Biochemist: A tyrosine sits near the start of a helix on this target, a BON domain-containing protein from Planctopirus, with another right beside it. We begin with an 86-residue minibinder.

Target: MNRQSECQSERAIASMVPIDLPELTDLVTRRLYGSVRGIRVLRSSTHLLIHGRTDSYYIKQLAQSVLLEYADGVPVINKIRVF

Starting binder: SMGIFEFIAKLKEIADAGLTPEEVVRKAMPMAKEKVASYLSEGMTPDRAYEFASSQIEENKGKMSKTMYFYALMVLNMIEDILDRL

Here is the predicted structure of the unmutated complex.
């Protein structure tokens, strides 16, 4: 098996995985004053995704509104779980 | 079945009765489940149903007050939650 081919395949597979955006995660987390636990903001090829946990649909929606302020027109999928 | 903008308007009416956002969601959840069921019965996948609802809202954002758009996103987020649990 060619090492060069394996390396290129691994990079192609990795590039299909949504990419963590830690700076944006920190901004959203601070704006929400810790009301969403385990926030992660990710970028796919087509969307921003936000994950986390909260006990409030209001907070789930607020988190999306905050993220949209930084999204520069990129659509958002809100994957925050409400328990 | 009710169209998505009629649902959004109904949700605002419920909220105008002075309910908290959580009370509004609780009252509206059966309607959100019926809306999702409607999309799926039309042959949409969960991803397509979400994108369809989202694009209808965003295409009409300029015609909504800030308050109406808030309730539109609340509807979308209820739909997402239902679709994610399928």

Structural biologist: Those tyrosines are the target's Y57 and Y58, and the binder faces their helix mainly with its helices 2 and 4. Every structure and outcome here is computed, not measured. Mutations are always in the binder, and each mutant is compared with the incumbent, the best design so far.

Biochemist: Is E22->R + N77->G + R85->I bad news for binding?

Structural biologist: Yes, binding is predicted to weaken. Originally, E22 hydrogen-bonds to the target's S56 and the backbone of Y57 and Y58, N77 to its Q64 and N78, and R85 to its V82 backbone. The mutant cannot be placed reliably, and no single mutation can be blamed.

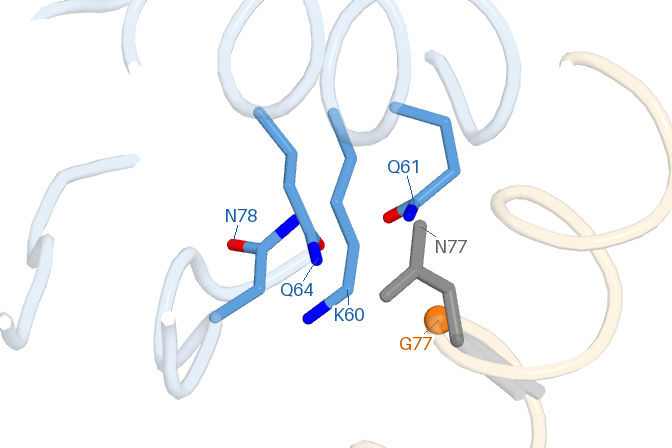
Position 77 in N77->G near target K60, Q61, Q64 and N78, with the old side chain gray, the new one orange and target residues blue. In every panel, a dashed line is a polar contact in that particular model; only those that persist from model to model count as bonds in the text.

Biochemist: Should L73->P keep, gain or lose binding?

Structural biologist: Expect a large loss. L73, in helix 4, rests against the target's Q61, and with proline no dependable pose emerges. Proline lacks the backbone NH a helix needs, so it probably distorts this one.

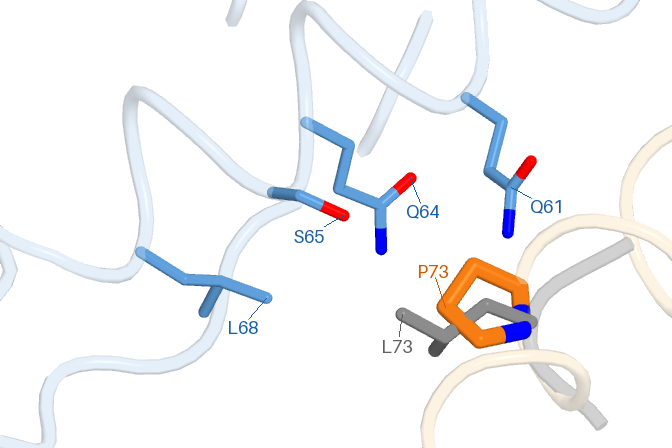
L73->P beside target Q61, Q64, S65 and L68.

Biochemist: Claim: E22->Q + L73->F + D84->E binds better than the incumbent. Agree?

Structural biologist: Disagree; it is modelled as worse. It neutralizes E22, enlarges the residue against the target's Q61, and lengthens the acid that pairs with the target's K79 and R81. The pose is too uncertain to show which matters.

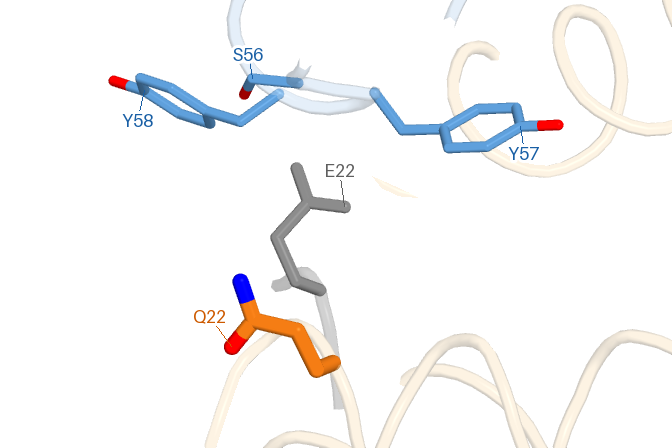
E22->Q overlaid on the earlier pose, with target S56, Y57 and Y58.

Biochemist: Does L73->Q hurt?

Structural biologist: It is predicted to neither hurt nor help. Glutamine only grazes the target's Q61 and Q64, and some contacts elsewhere fade, including binder M29 against target Y57. Leucine's packing seems dispensable, so the starting design stays.

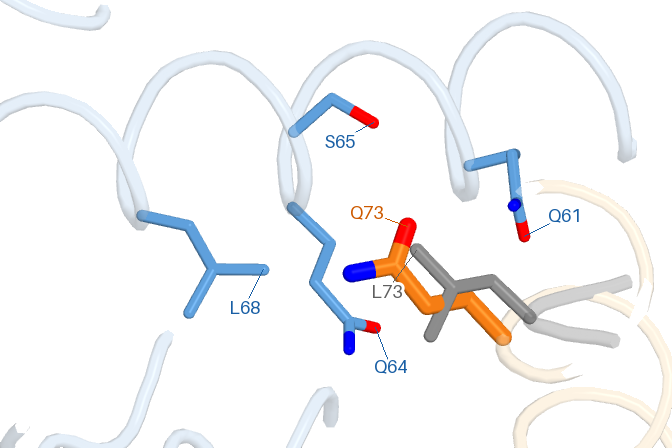
L73->Q near target Q61, Q64, S65 and L68.

Biochemist: What is expected of Y50->L: keep, gain or lose?

Structural biologist: A large gain, making it the incumbent. Y50, in helix 3, hydrogen-bonds to the target's V76 backbone and lies against its I77. Leucine keeps only the I77 contact, while binder E58 now meets target P75. A smaller nonpolar group may settle more easily here, but contacts are also lost elsewhere, so the size of the gain is unexplained.

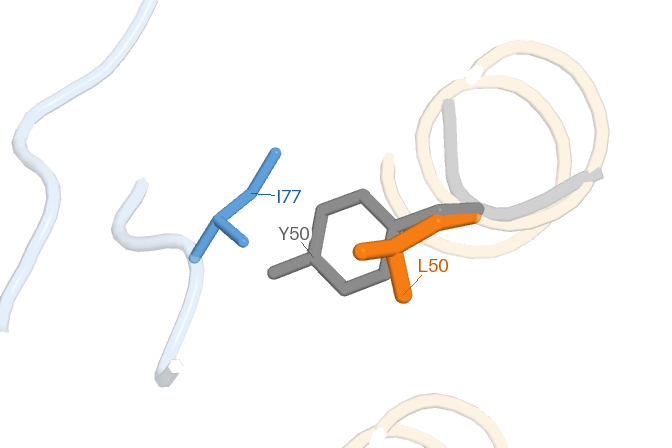
Y50->L in superposed binders, beside target I77.

Biochemist: Suppose I say P21->V + F70->I + R85->Y improves on that.

Structural biologist: I disagree; the prediction is far worse. In the incumbent, P21 touches the target's Y58, F70 its Q61, and R85 its V82 backbone. All those positions change together and no trustworthy pose results, so the cause stays open.

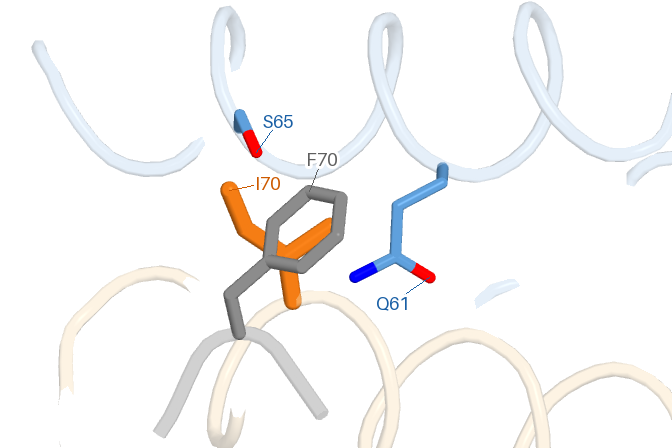
F70->I overlaid on the earlier pose, with target Q61 and S65.

Biochemist: Is R85->N bad news?

Structural biologist: Yes, very bad for predicted binding. R85, near the end of helix 4, reaches the target's V82 backbone despite the like charge of target R81 nearby. Asparagine makes no lasting contact, and binder M74 loses its backbone hydrogen bond to target Q61. Arginine's reach apparently matters in this pose.

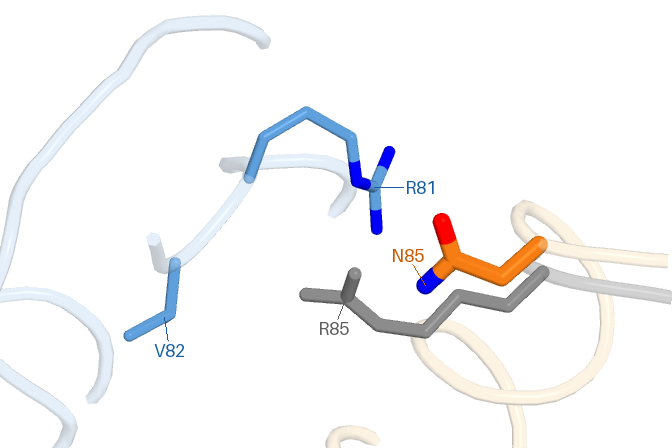
R85->N with target R81 and V82.

Biochemist: Does E22->Q alone keep, gain or lose binding?

Structural biologist: It is predicted to lose heavily. E22, in helix 2, hydrogen-bonds to the target's S56 and the backbone of Y57 and Y58, whereas glutamine holds on to nothing. The first turn of a helix exposes NH groups and a partial positive charge, which probably suit a carboxylate better than a neutral amide.

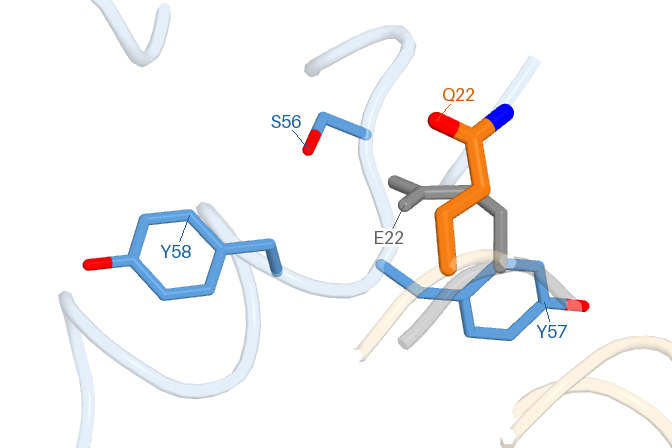
E22->Q facing target S56, Y57 and Y58.

Biochemist: Claim: V25->M is the better binder.

Structural biologist: Disagree; it is computed to bind worse. Both side chains lie against the target's Y57 from helix 2, so the contacts don't explain it. Methionine's longer, more flexible chain may simply fit less well.

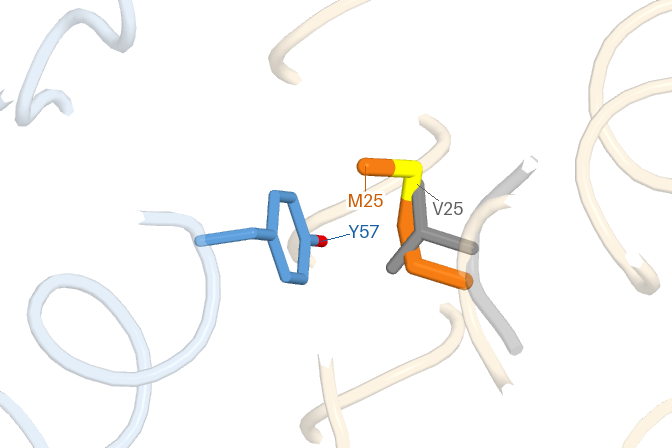
V25->M beside target Y57.

Biochemist: Is F70->L harmful?

Structural biologist: No, predicted binding is about level. F70, in helix 4, leans on the target's Q61 and hydrogen-bonds to it through its backbone, while leucine just brushes it. Binder E22 also loses its bond to target S56. The ring seems unnecessary in this pose, but the incumbent stands.

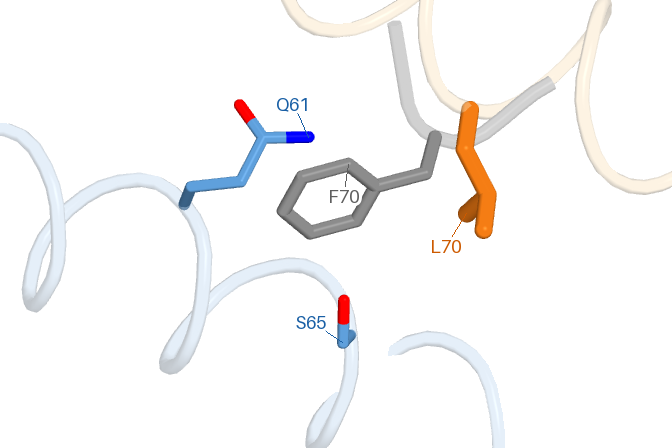
F70->L near target Q61 and S65.

Biochemist: Keep, gain or lose for A15->K?

Structural biologist: A predicted gain, and it is carried forward. Neither residue at this helix 1 position makes a steady target contact, but the pose shifts. Binder V25 moves from the target's Y57 to Y58, and F70 picks up Y58 and L62. Binder E22 lets go of the target, and L50 leaves target I77. The new packing may be the benefit, though how lysine brings it about is unclear.

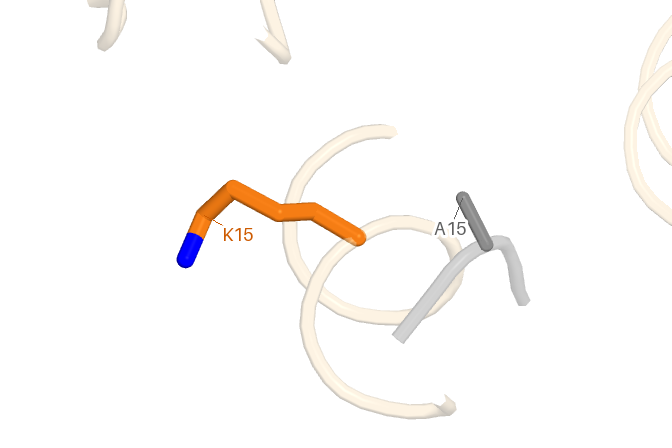
A15->K in superposed binders, with no target residue close enough to draw.

Biochemist: I claim V25->D beats the incumbent.

Structural biologist: Disagree; they are modelled as about equal, so valine stays. Aspartate gives up packing on the target's Y58, lies against S56 and Y57, and hydrogen-bonds to S56 and the backbone of Y57 and Y58, much as E22 once did. Binder Y71 also reaches target Y58. The new bonds may only repay the cost of taking a charge out of water.

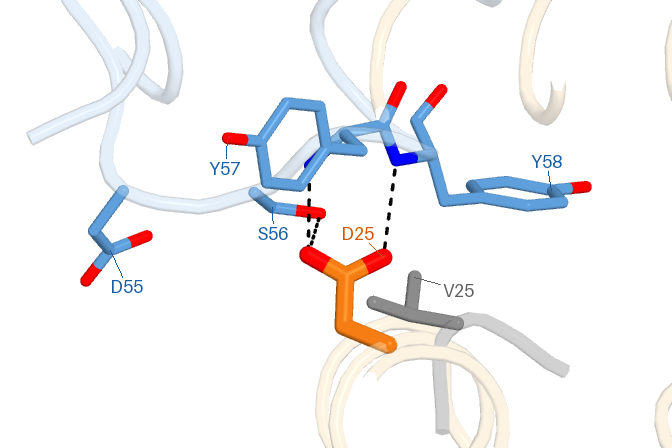
V25->D with target D55, S56, Y57 and Y58.

Biochemist: Is E22->R + V25->D + N77->S bad news?

Structural biologist: No, good news by prediction, and it becomes the incumbent. Position 22 goes from no steady contact to a salt bridge with the target's D55, while D25 again caps the target helix. N77 touches target K60 and hydrogen-bonds to Q61; serine instead nestles against Y57 and K60. Binder P21 also gains target I59.

Since V25->D alone is neutral, the gain presumably needs one or both other mutations. E22->R also appears in the weaker mutant with N77->G + R85->I, but there it removes the capping acid with nothing to replace it.

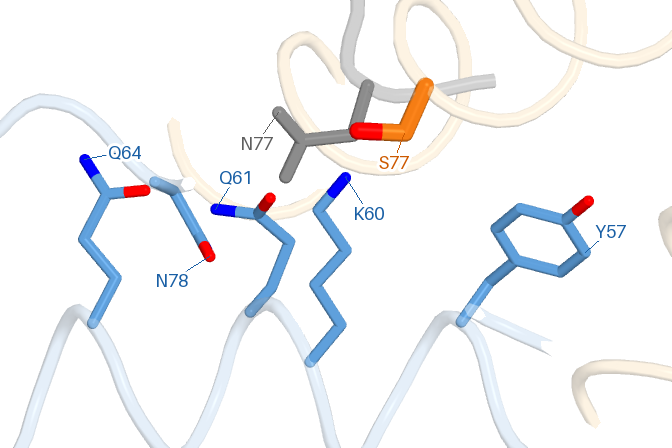
N77->S among target Y57, K60, Q61, Q64 and N78.

Biochemist: Would F70->Y keep, gain or lose binding?

Structural biologist: The expected loss is large. Phenylalanine now sits against the target's Y58, Q61 and L62, but tyrosine ends up farther along the helix, at S65 and L68. Its hydroxyl is probably unwelcome in that largely nonpolar nook.

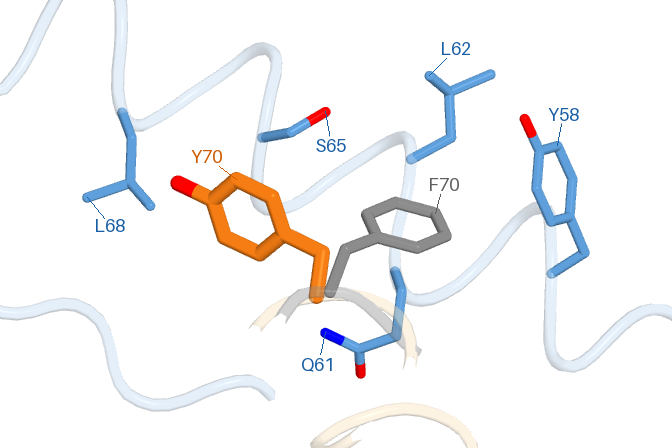
F70->Y with target Y58, Q61, L62, S65 and L68.

Biochemist: Claim: L73->G binds better.

Structural biologist: Disagree; the prediction is about the same, and leucine remains. Glycine hardly reaches the target's Q61, though binder M74 regains its backbone hydrogen bond to that residue. Since even removing the side chain is tolerated, proline's problem probably lies in the backbone.

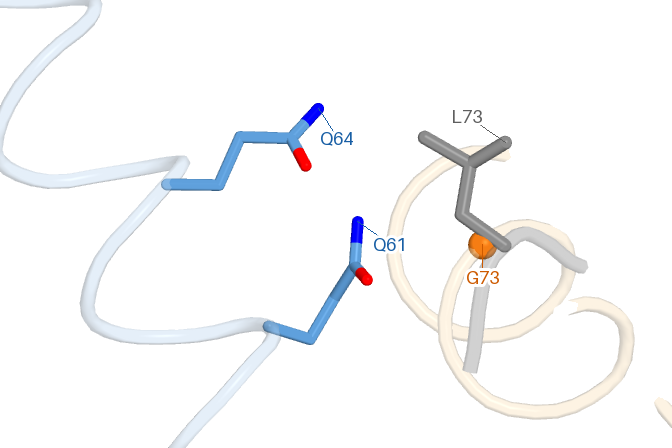
L73->G near target Q61 and Q64.

Biochemist: Does K35->L do any damage?

Structural biologist: None is predicted, nor any benefit, so it is not adopted. Neither residue at this helix 2 position engages the target. Binder R85 recovers its bond to the target's V82 backbone, to no evident effect.

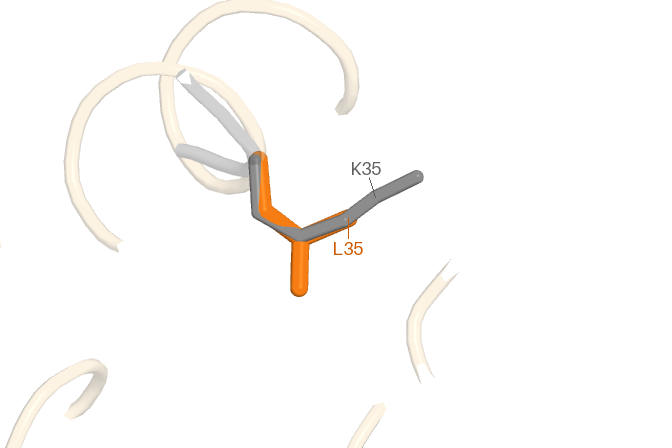
K35->L, with no target residue near enough to draw.

Biochemist: And L73->Q on the present incumbent: keep, gain or lose?

Structural biologist: Likely to keep binding, so the incumbent holds. Glutamine rests on the target's Q61 as leucine does, and binder R85 again reaches the V82 backbone. A polar target side chain evidently accepts either neighbor.

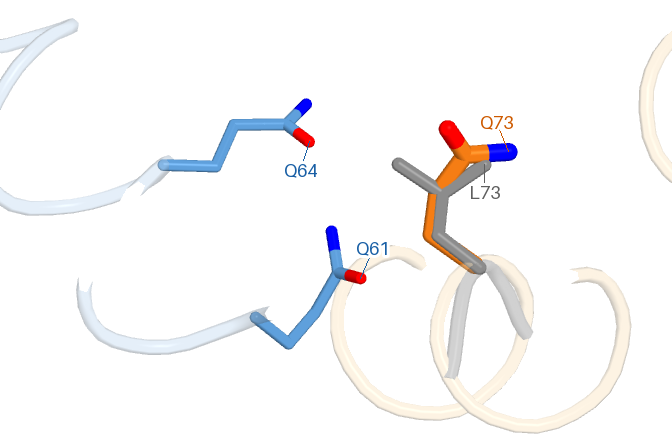
L73->Q beside target Q61 and Q64.

Biochemist: Claim: D25->I is an improvement.

Structural biologist: Disagree; it is computed to be about equal, and aspartate stays. Isoleucine trades the hydrogen bonds to the target's S56 and helix backbone for packing on Y58, while binder P21 loses target I59. As with valine, branched nonpolar packing seems worth about as much as the cap.

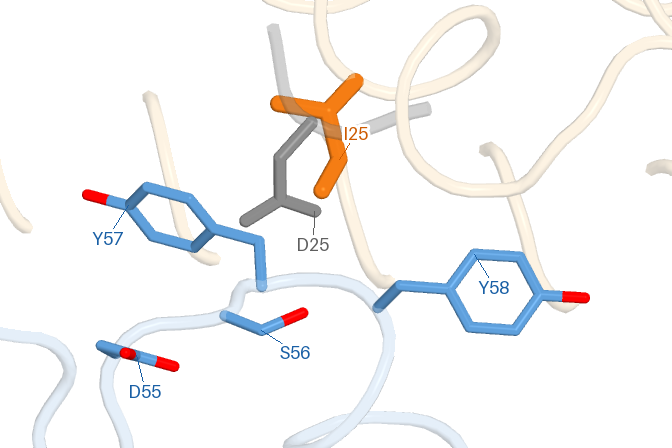
D25->I with target D55, S56, Y57 and Y58.

Biochemist: Which design comes out best overall?

Structural biologist: The one carrying A15->K + E22->R + V25->D + Y50->L + N77->S. Its predicted binding is far better than the start's, and its interface is modelled with confidence.

Final binder: SMGIFEFIAKLKEIKDAGLTPREVDRKAMPMAKEKVASYLSEGMTPDRALEFASSQIEENKGKMSKTMYFYALMVLSMIEDILDRL

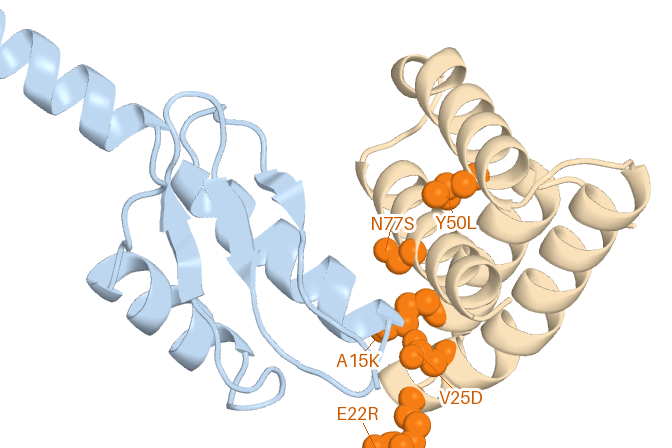
The final complex, target pale blue and binder pale orange, with side chains that differ from the start as orange spheres.

Biochemist: So what does this target want from a binder?

Structural biologist: The predictions favor surrounding its paired tyrosines, largely with nonpolar surface. In the final model, binder K15, P21, V24, F70, Y71 and M74 enclose target Y58. Binder M29, M74, S77, M78 and D81 line target Y57, with D81 also hydrogen-bonding to it. Many of these are never varied alone.

At the start of the target helix, the favored combination is arginine at binder 22, pairing with target D55, a capping aspartate at 25 and a small serine at 77, although isoleucine serves about equally at 25. Phenylalanine suits binder 70, and leucine is preferred to tyrosine at 50. Binder 73 accepts leucine, glutamine or glycine.

The predictions argue against proline at binder 73 and tyrosine at 70. In the earlier pose they also disfavor methionine at 25, shortening R85 to asparagine, and neutralizing E22 while it caps the target helix. Those last lessons may depend on the pose, so check what a residue currently touches before changing it.